# Fitting a minibinder to Elongin-B

An exposed strand edge poses a mixed chemical problem: its backbone offers hydrogen bonds, while its side chains interleave greasy patches with charges. Elongin-B presents such an edge, and here a 63-residue minibinder meets it with a strand and a helix. All structures and binding effects below are computed, so however plausible, they remain unmeasured.

Target sequence: NTSQDVFLMIRRHKTTIFTDAKESSTVYELKRIVEGILKRPPEEQRLYKDDQLLEDTKTLGDCGFTSQTARPQAPATVGLALRTA

Starting binder: GREIEILFGKKIVLINPEDKIATAYIPFSKGKEKRIKKNFEVIKELLKKEYGAERVILFVKSQ

Folding the sequences together gives this model.
Amino acid sequence: NTSQDVFLMIRRHKTTIFTDAKESSTVYELKRIVEGILKRPPEEQRLYKDDQLLEDTKTLGDCGFTSQTARPQAPATVGLALRTA
Amino acid sequence: GREIEILFGKKIVLINPEDKIATAYIPFSKGKEKRIKKNFEVIKELLKKEYGAERVILFVKSQ
Repeated sequence: NTSQDVFLMIRRHKTTIFTDAKESSTVYELKRIVEGILKRPPEEQRLYKDDQLLEDTKTLGDCGFTSQTARPQAPATVGLALRTA
Repeated sequence: GREIEILFGKKIVLINPEDKIATAYIPFSKGKEKRIKKNFEVIKELLKKEYGAERVILFVKSQ
């Protein structure tokens, strides 16, 4: 399709998930990918760009992740925090 | 596949046929993150070619 790919590193402590995603996908959809790997539901996840908490309904592009800045050789970093019980 | 094994050693690759996502579980090594960054496009093309993947997840878990 015509939607551009962004390349991401989702990082928490010593864990890194490398993934590609469409610029038009939402933060919530990214949390579902994280859920499949780490087995924690989206409501327990907080995703960050730098120090900014990302809103579930925003697209990755709206959050500033673009195909020009989130490239395969230099993927953008998404911070991940998990809420404790 | 064989080409992924050459790049990263033996890996577990899981393919979800419904969403065509290939997931590779990679044991942590300091040099493997650099290798992944340098080769992300090649890795994606290999997984697309070998497994029909449209999206790739590379999970690097540290000790």

Each mutant changes the binder and is compared with the working design, the best so far.

## 1. Which way does lysine 37 to aspartate shift affinity?

From the binder's helix, Lys37 lies against the target's Met9, Phe18 and Pro75. Predicted affinity drops, and the mutant cannot be placed reliably. Aspartate probably lacks the reach and brings its charge too close to this nonpolar patch.

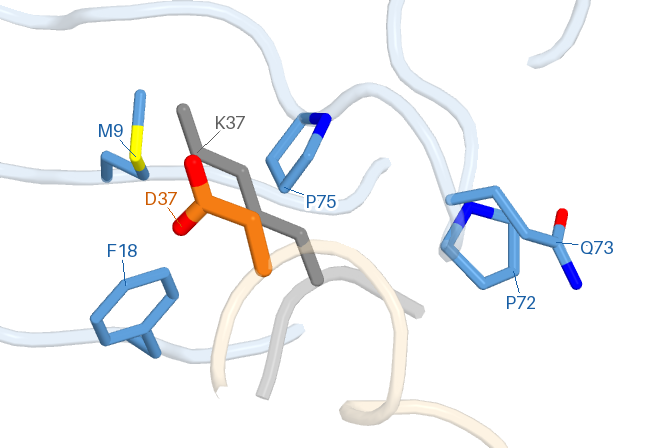
Lysine 37 to aspartate near target Met9, Phe18 and Pro75, with the old side chain gray, the new orange and the target blue. Only one of the repeated predictions is pictured each time, with dashes for its possible hydrogen bonds; the discussion ignores those that don't recur across predictions.

## 2. What would you expect from isoleucine 21 to leucine with arginine 55 to lysine?

Ile21 has no steady target contact, while Arg55, on the binding strand, touches the target's Ile33. Expect weaker binding. No dependable complex emerges to explain why these conservative changes cost anything.

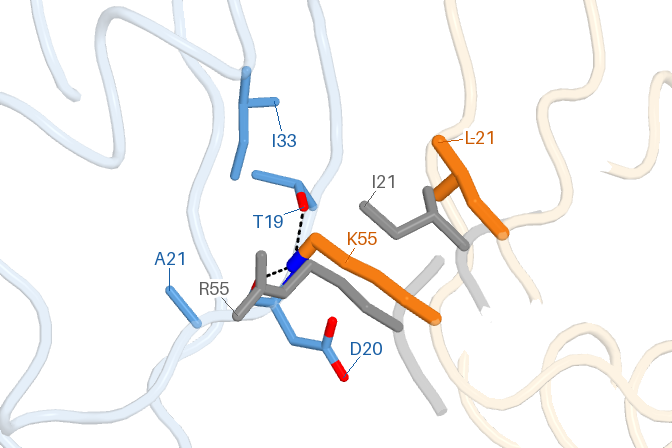
Arginine 55 to lysine and isoleucine 21 to leucine, with target Asp20 and Ile33.

## 3. Does valine 56 to threonine hurt or help?

Val56 makes backbone hydrogen bonds with the target's Thr19 and Asp20. The change helps predicted binding, and this becomes the working design. Thr56 adds a backbone-to-backbone bond with Asp20, although the binder's Lys44 loses its salt bridge to target Asp5. Threonine keeps valine's strand-friendly branching, and its polarity may better suit this spot.

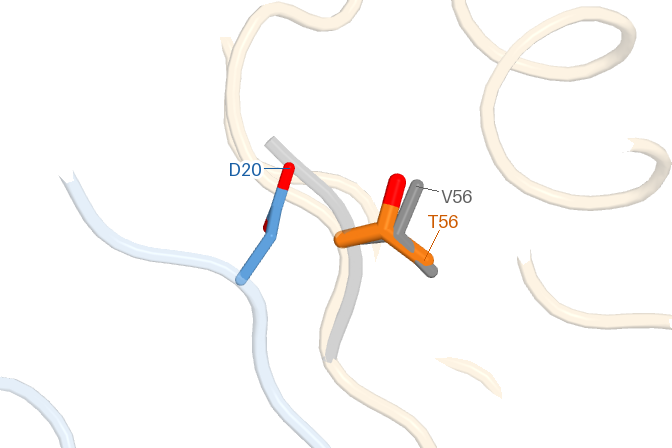
Valine 56 to threonine beside target Asp20.

## 4. What do phenylalanine 59 to arginine and lysine 61 to isoleucine do to the interaction?

Phe59 nestles among the target's Thr15, Ile17, Ile37 and Leu38, while Lys61 grazes target Lys14 and Thr15. The modelled interaction loosens. Arg59 touches only Ile37, hydrogen bonding to its backbone, and Ile61 makes no lasting contact. Losing the ring from a greasy groove is a likely cost, though neither change is isolated.

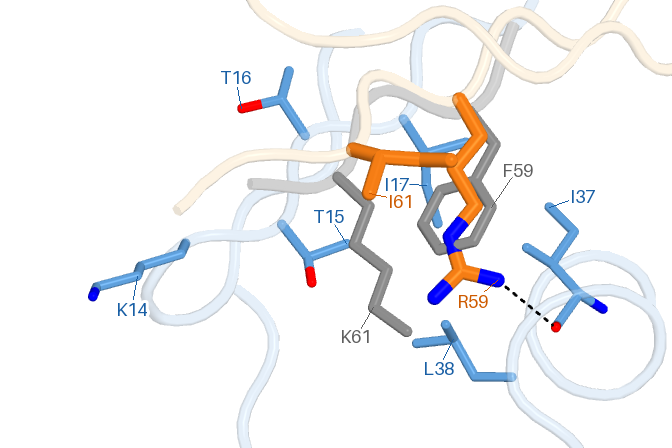
Phenylalanine 59 to arginine and lysine 61 to isoleucine, with target Thr15, Ile17, Ile37 and Leu38.

## 5. True or false: serine 62 to glycine would outperform the working design?

Just past the strand, Ser62 rests against the target's Lys14 and pairs with its backbone. False: the prediction is roughly a tie, so serine stays. Gly62 keeps the backbone bond, suggesting that the serine side chain adds little.

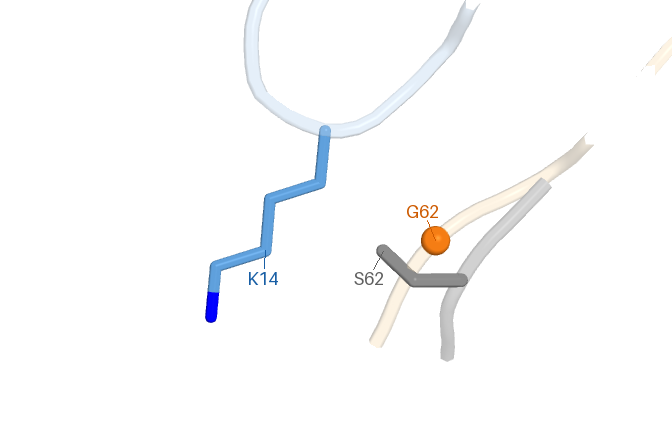
Serine 62 to glycine beside target Lys14.

## 6. Where do glutamate 41 to aspartate and leucine 58 to tryptophan move affinity?

Glu41 touches the target's Pro72, and Leu58 meets target Phe18 through both backbone and side chain. Affinity likely drops. Both replacements keep those contacts, but the binder's Glu33 loses its hydrogen bond to target Thr16. Tryptophan's bulk may nudge the helix, though the aspartate could also be responsible.

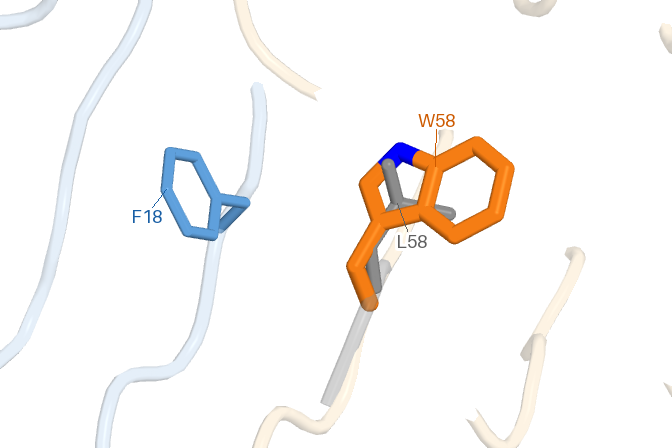
Leucine 58 to tryptophan beside target Phe18.

## 7. What would you expect from arginine 55 to phenylalanine?

In the working design, Arg55 forms a salt bridge with the target's Asp20. Expect much weaker binding. The mutant finds no convincing position on the target, plausibly because an aromatic ring offers neither charge nor hydrogen bond donors to this acidic spot.

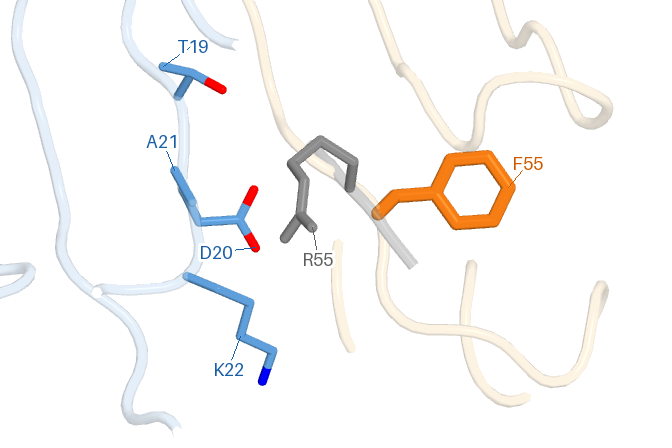
Arginine 55 to phenylalanine, laid onto the earlier design's pose near target Asp20 and Lys22.

## 8. Do isoleucine 21 to lysine and lysine 61 to leucine hurt or help?

Ile21 now brushes the target's Ile33, and Lys61 skims target Lys14 and Thr15. The pair hurts predicted binding. Lys21 has no steady contact and Leu61 leans on Thr15, while the binder's Leu58 slips off the ring of target Phe18. That slip may matter, but either change could cause it.

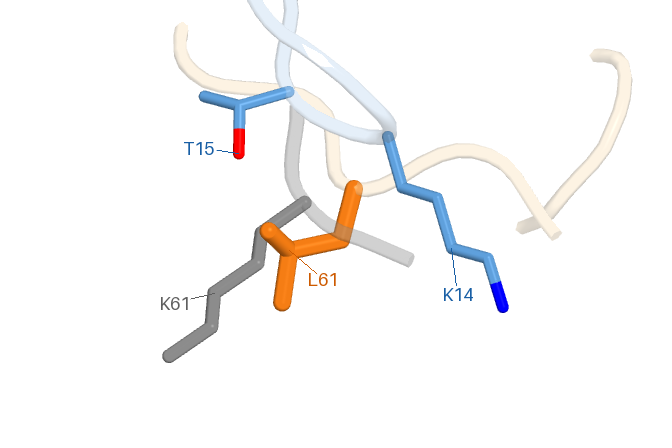
Lysine 61 to leucine beside target Lys14 and Thr15.

## 9. What do isoleucine 12 to lysine and arginine 55 to lysine do to the interaction?

Ile12 has no regular target partner, and Arg55 pairs with the target's Asp20. The modelled interaction tightens greatly, giving a new working design.

Lys12 also stays off the target. Lys55 hydrogen bonds to the Asp20 backbone and lies against target Ile33, while the binder's Lys44 regains its salt bridge to Asp5. Lysine's charged tip and hydrocarbon stem seem suited to this mixed surface. Yet Lys55 also appears in the weaker mutant 2, so it cannot take the credit alone.

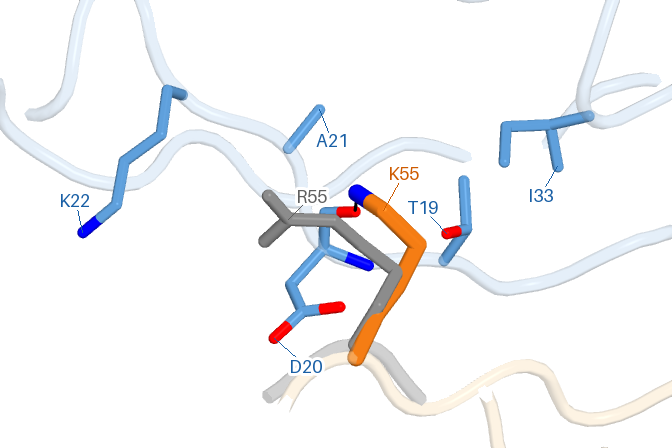
Arginine 55 to lysine near target Asp20 and Ile33.

## 10. True or false: glutamate 41 to asparagine with leucine 46 to isoleucine would beat the working design?

Both sit in the helix, where Glu41 meets the target's Pro72 and Leu46 has no steady target contact. False: the mutant is predicted to underperform. The contacts are unchanged and offer no explanation, though both replacements generally favor helices less.

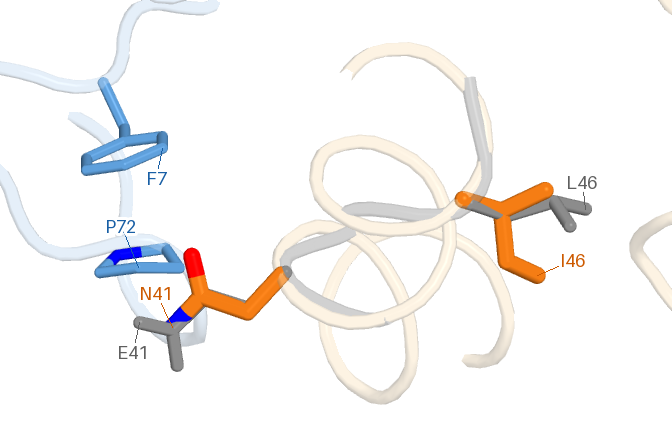
Glutamate 41 to asparagine and leucine 46 to isoleucine, with target Phe7 and Pro72.

## 11. Which way does lysine 61 to leucine, on its own, shift affinity?

Lys61 only skirts the target's Lys14 and Thr15. Predicted affinity falls sharply. Leu61 still grazes Lys14, but the binder's Glu33 and Lys55 lose hydrogen bonds to the target, and Leu58 leaves the Phe18 ring. That last loss accompanies every nonpolar replacement tried here, suggesting that lysine helps the strand sit properly.

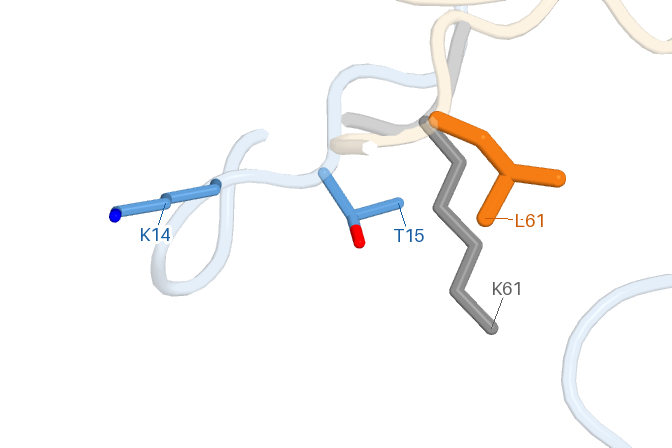
Lysine 61 to leucine, with target Lys14 and Thr15.

## 12. What would you expect from lysine 37 to glutamate with lysine 55 to glutamate?

Lys37 spans the target's Met9, Phe18, Gln73 and Pro75, while Lys55 reaches target Asp20 and Ile33. Expect far weaker binding. The complex cannot be modelled with confidence. Repulsion between Glu55 and Asp20 is plausible, but either charge reversal could contribute.

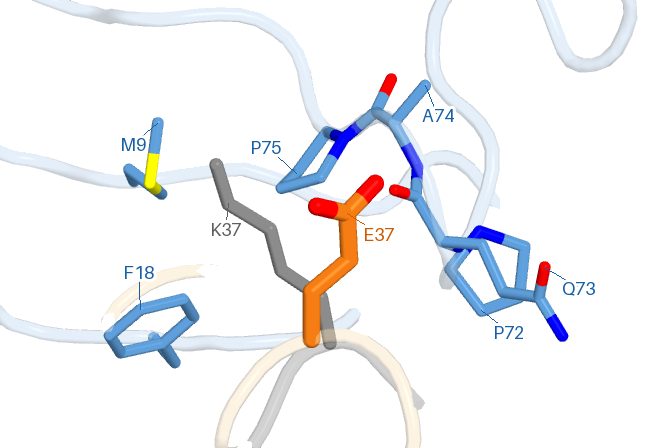
Lysine 37 to glutamate, laid onto the earlier design's pose near target Met9, Phe18, Gln73 and Pro75.

## 13. Does glycine 31 to glutamate hurt or help?

Gly31 sits in a loop just before the helix, with no steady target contact. The change hurts predicted binding badly. Glu31 finds no partner either, and nearby Glu33 loses its hydrogen bond to target Thr16. Glycine may permit a turn that positions the helix.

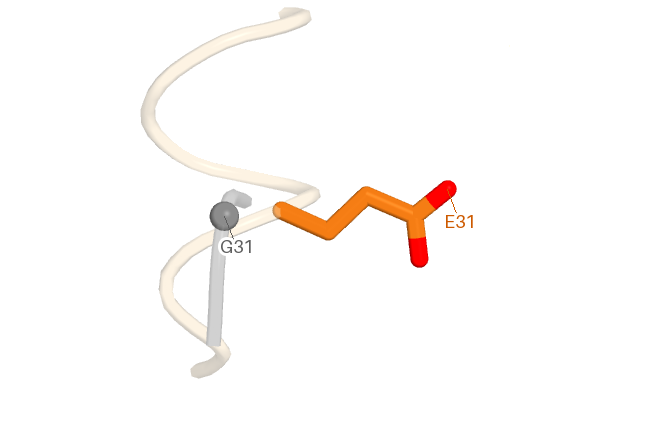
Glycine 31 to glutamate, with no target residue close enough to draw.

## 14. What do lysine 38 to proline and lysine 55 to asparagine do to the interaction?

Lys38 brushes the target's Gln73, and Lys55 contacts target Asp20 and Ile33. The predicted interaction loosens greatly, leaving no trustworthy arrangement. Proline tends to break helices, and asparagine lacks lysine's reach and charge, so both are suspects.

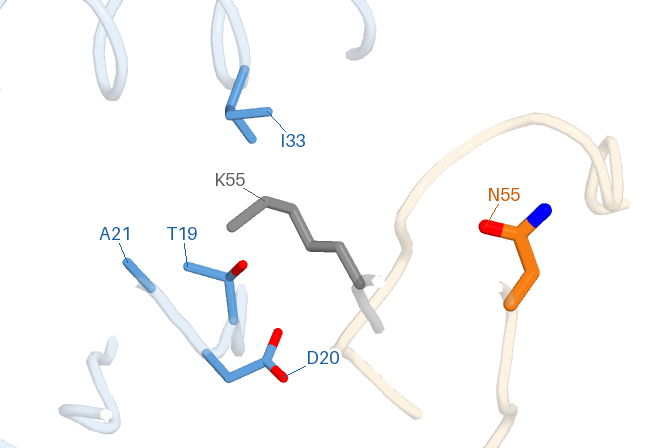
Lysine 55 to asparagine, laid onto the earlier design's pose near target Asp20 and Ile33.

## 15. True or false: lysine 37 to isoleucine with lysine 55 to phenylalanine would outperform the working design?

Lys37 covers the target's patch around Met9, and Lys55 bridges target Asp20 and Ile33. False: predicted binding is far weaker, and the placement is uncertain. Phe55 already fares poorly alone in mutant 7, so this says little about isoleucine at 37.

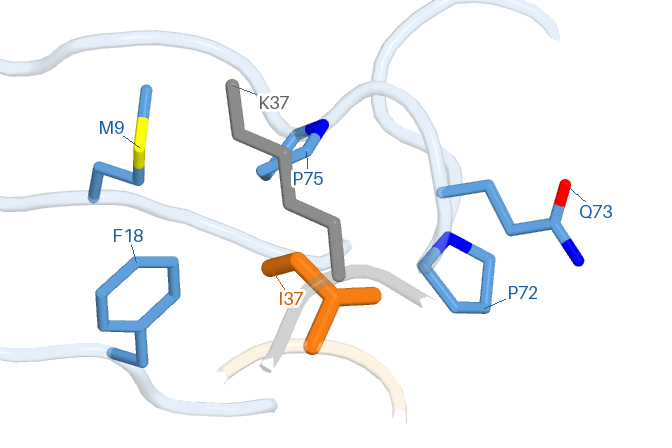
Lysine 37 to isoleucine, laid onto the earlier design's pose near target Met9, Phe18 and Pro75.

## 16. Where do lysine 44 to asparagine and serine 62 to tyrosine move affinity?

Lys44 forms salt bridges with the target's Asp5 and Asp20, while Ser62 holds target Lys14. Affinity likely drops steeply. Tyr62 adds a hydrogen bond to target Arg11 and the binder's Lys48 picks up Asp20, but Asn44 only grazes target Phe7 and Asp20. The lost salt bridges probably outweigh those gains, though tyrosine may share the blame.

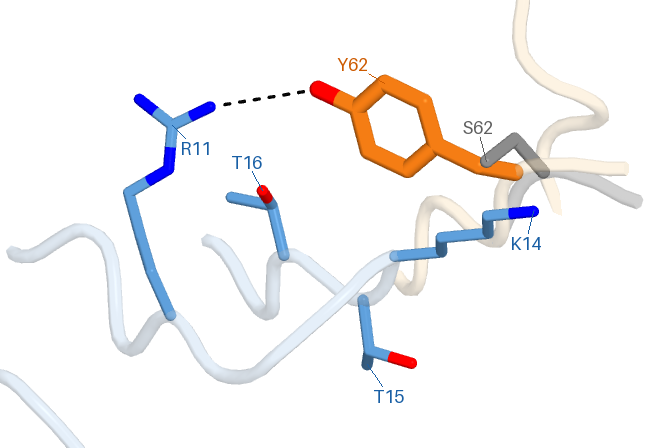
Serine 62 to tyrosine near target Arg11 and Lys14.

## 17. What would you expect from phenylalanine 28 to alanine with arginine 35 to glutamate?

Neither Phe28, in a loop, nor Arg35, in the helix, steadily contacts the target. Expect stronger binding, and both changes are kept. The new residues also stay off the target, and the binder's Lys37 loses touch with target Phe18, so the contacts do not explain the gain.

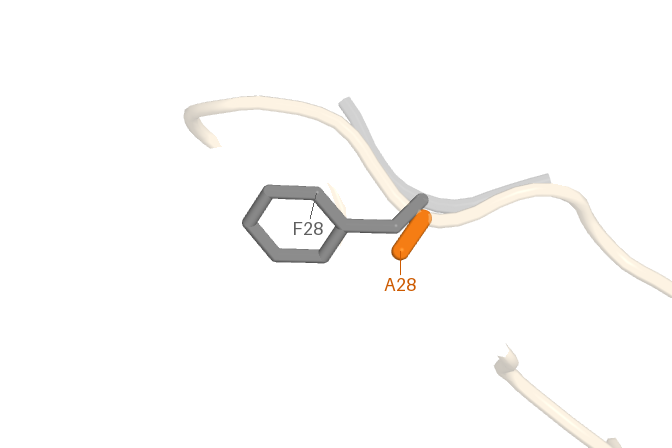
Phenylalanine 28 to alanine, with no target residue near enough to show.

## What Elongin-B wants from a binder

Mutant 17 is the best overall, with a confidently modelled interface and far stronger predicted binding than the start. It carries Lys12, Ala28, Glu35, Lys55 and Thr56.

Final binder: GREIEILFGKKKVLINPEDKIATAYIPASKGKEKEIKKNFEVIKELLKKEYGAEKTILFVKSQ

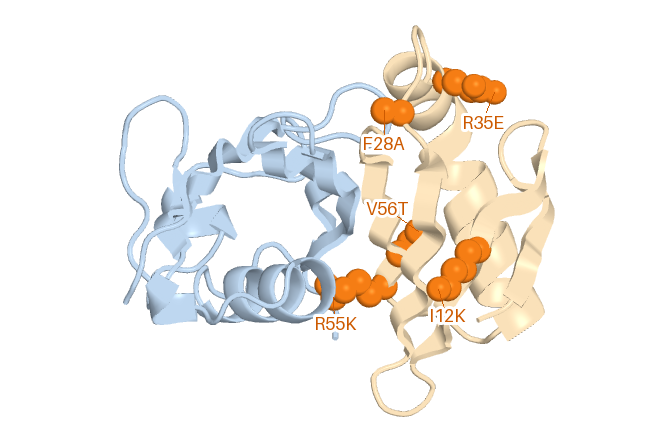
The final complex, with the target pale blue, the binder pale orange and the changed side chains as orange spheres.

The predictions favor a binder strand whose Thr56, Leu58 and Val60 pair with the backbone of the target's Asp20, Phe18 and Thr16. Its nonpolar Ile57 and Phe59 cover the greasy surface around target Ile37, while Ile36 and Phe40 from the helix join Leu58 and Val60 around target Phe18.

Around that core, the models favor long, charged binder side chains: Glu33 for the target's Arg11 and Thr16, Lys44 for Asp5 and Asp20, Lys55 for Asp20 and Ile33, and Lys37 along Met9 and Pro75. Several of these roles rest on contacts or paired changes alone.

The clearest things to avoid, each predicted to weaken binding by itself, are aspartate at binder position 37, phenylalanine at 55, leucine at 61 and glutamate at 31. The last two suggest keeping Lys61 and Gly31, however little target they touch.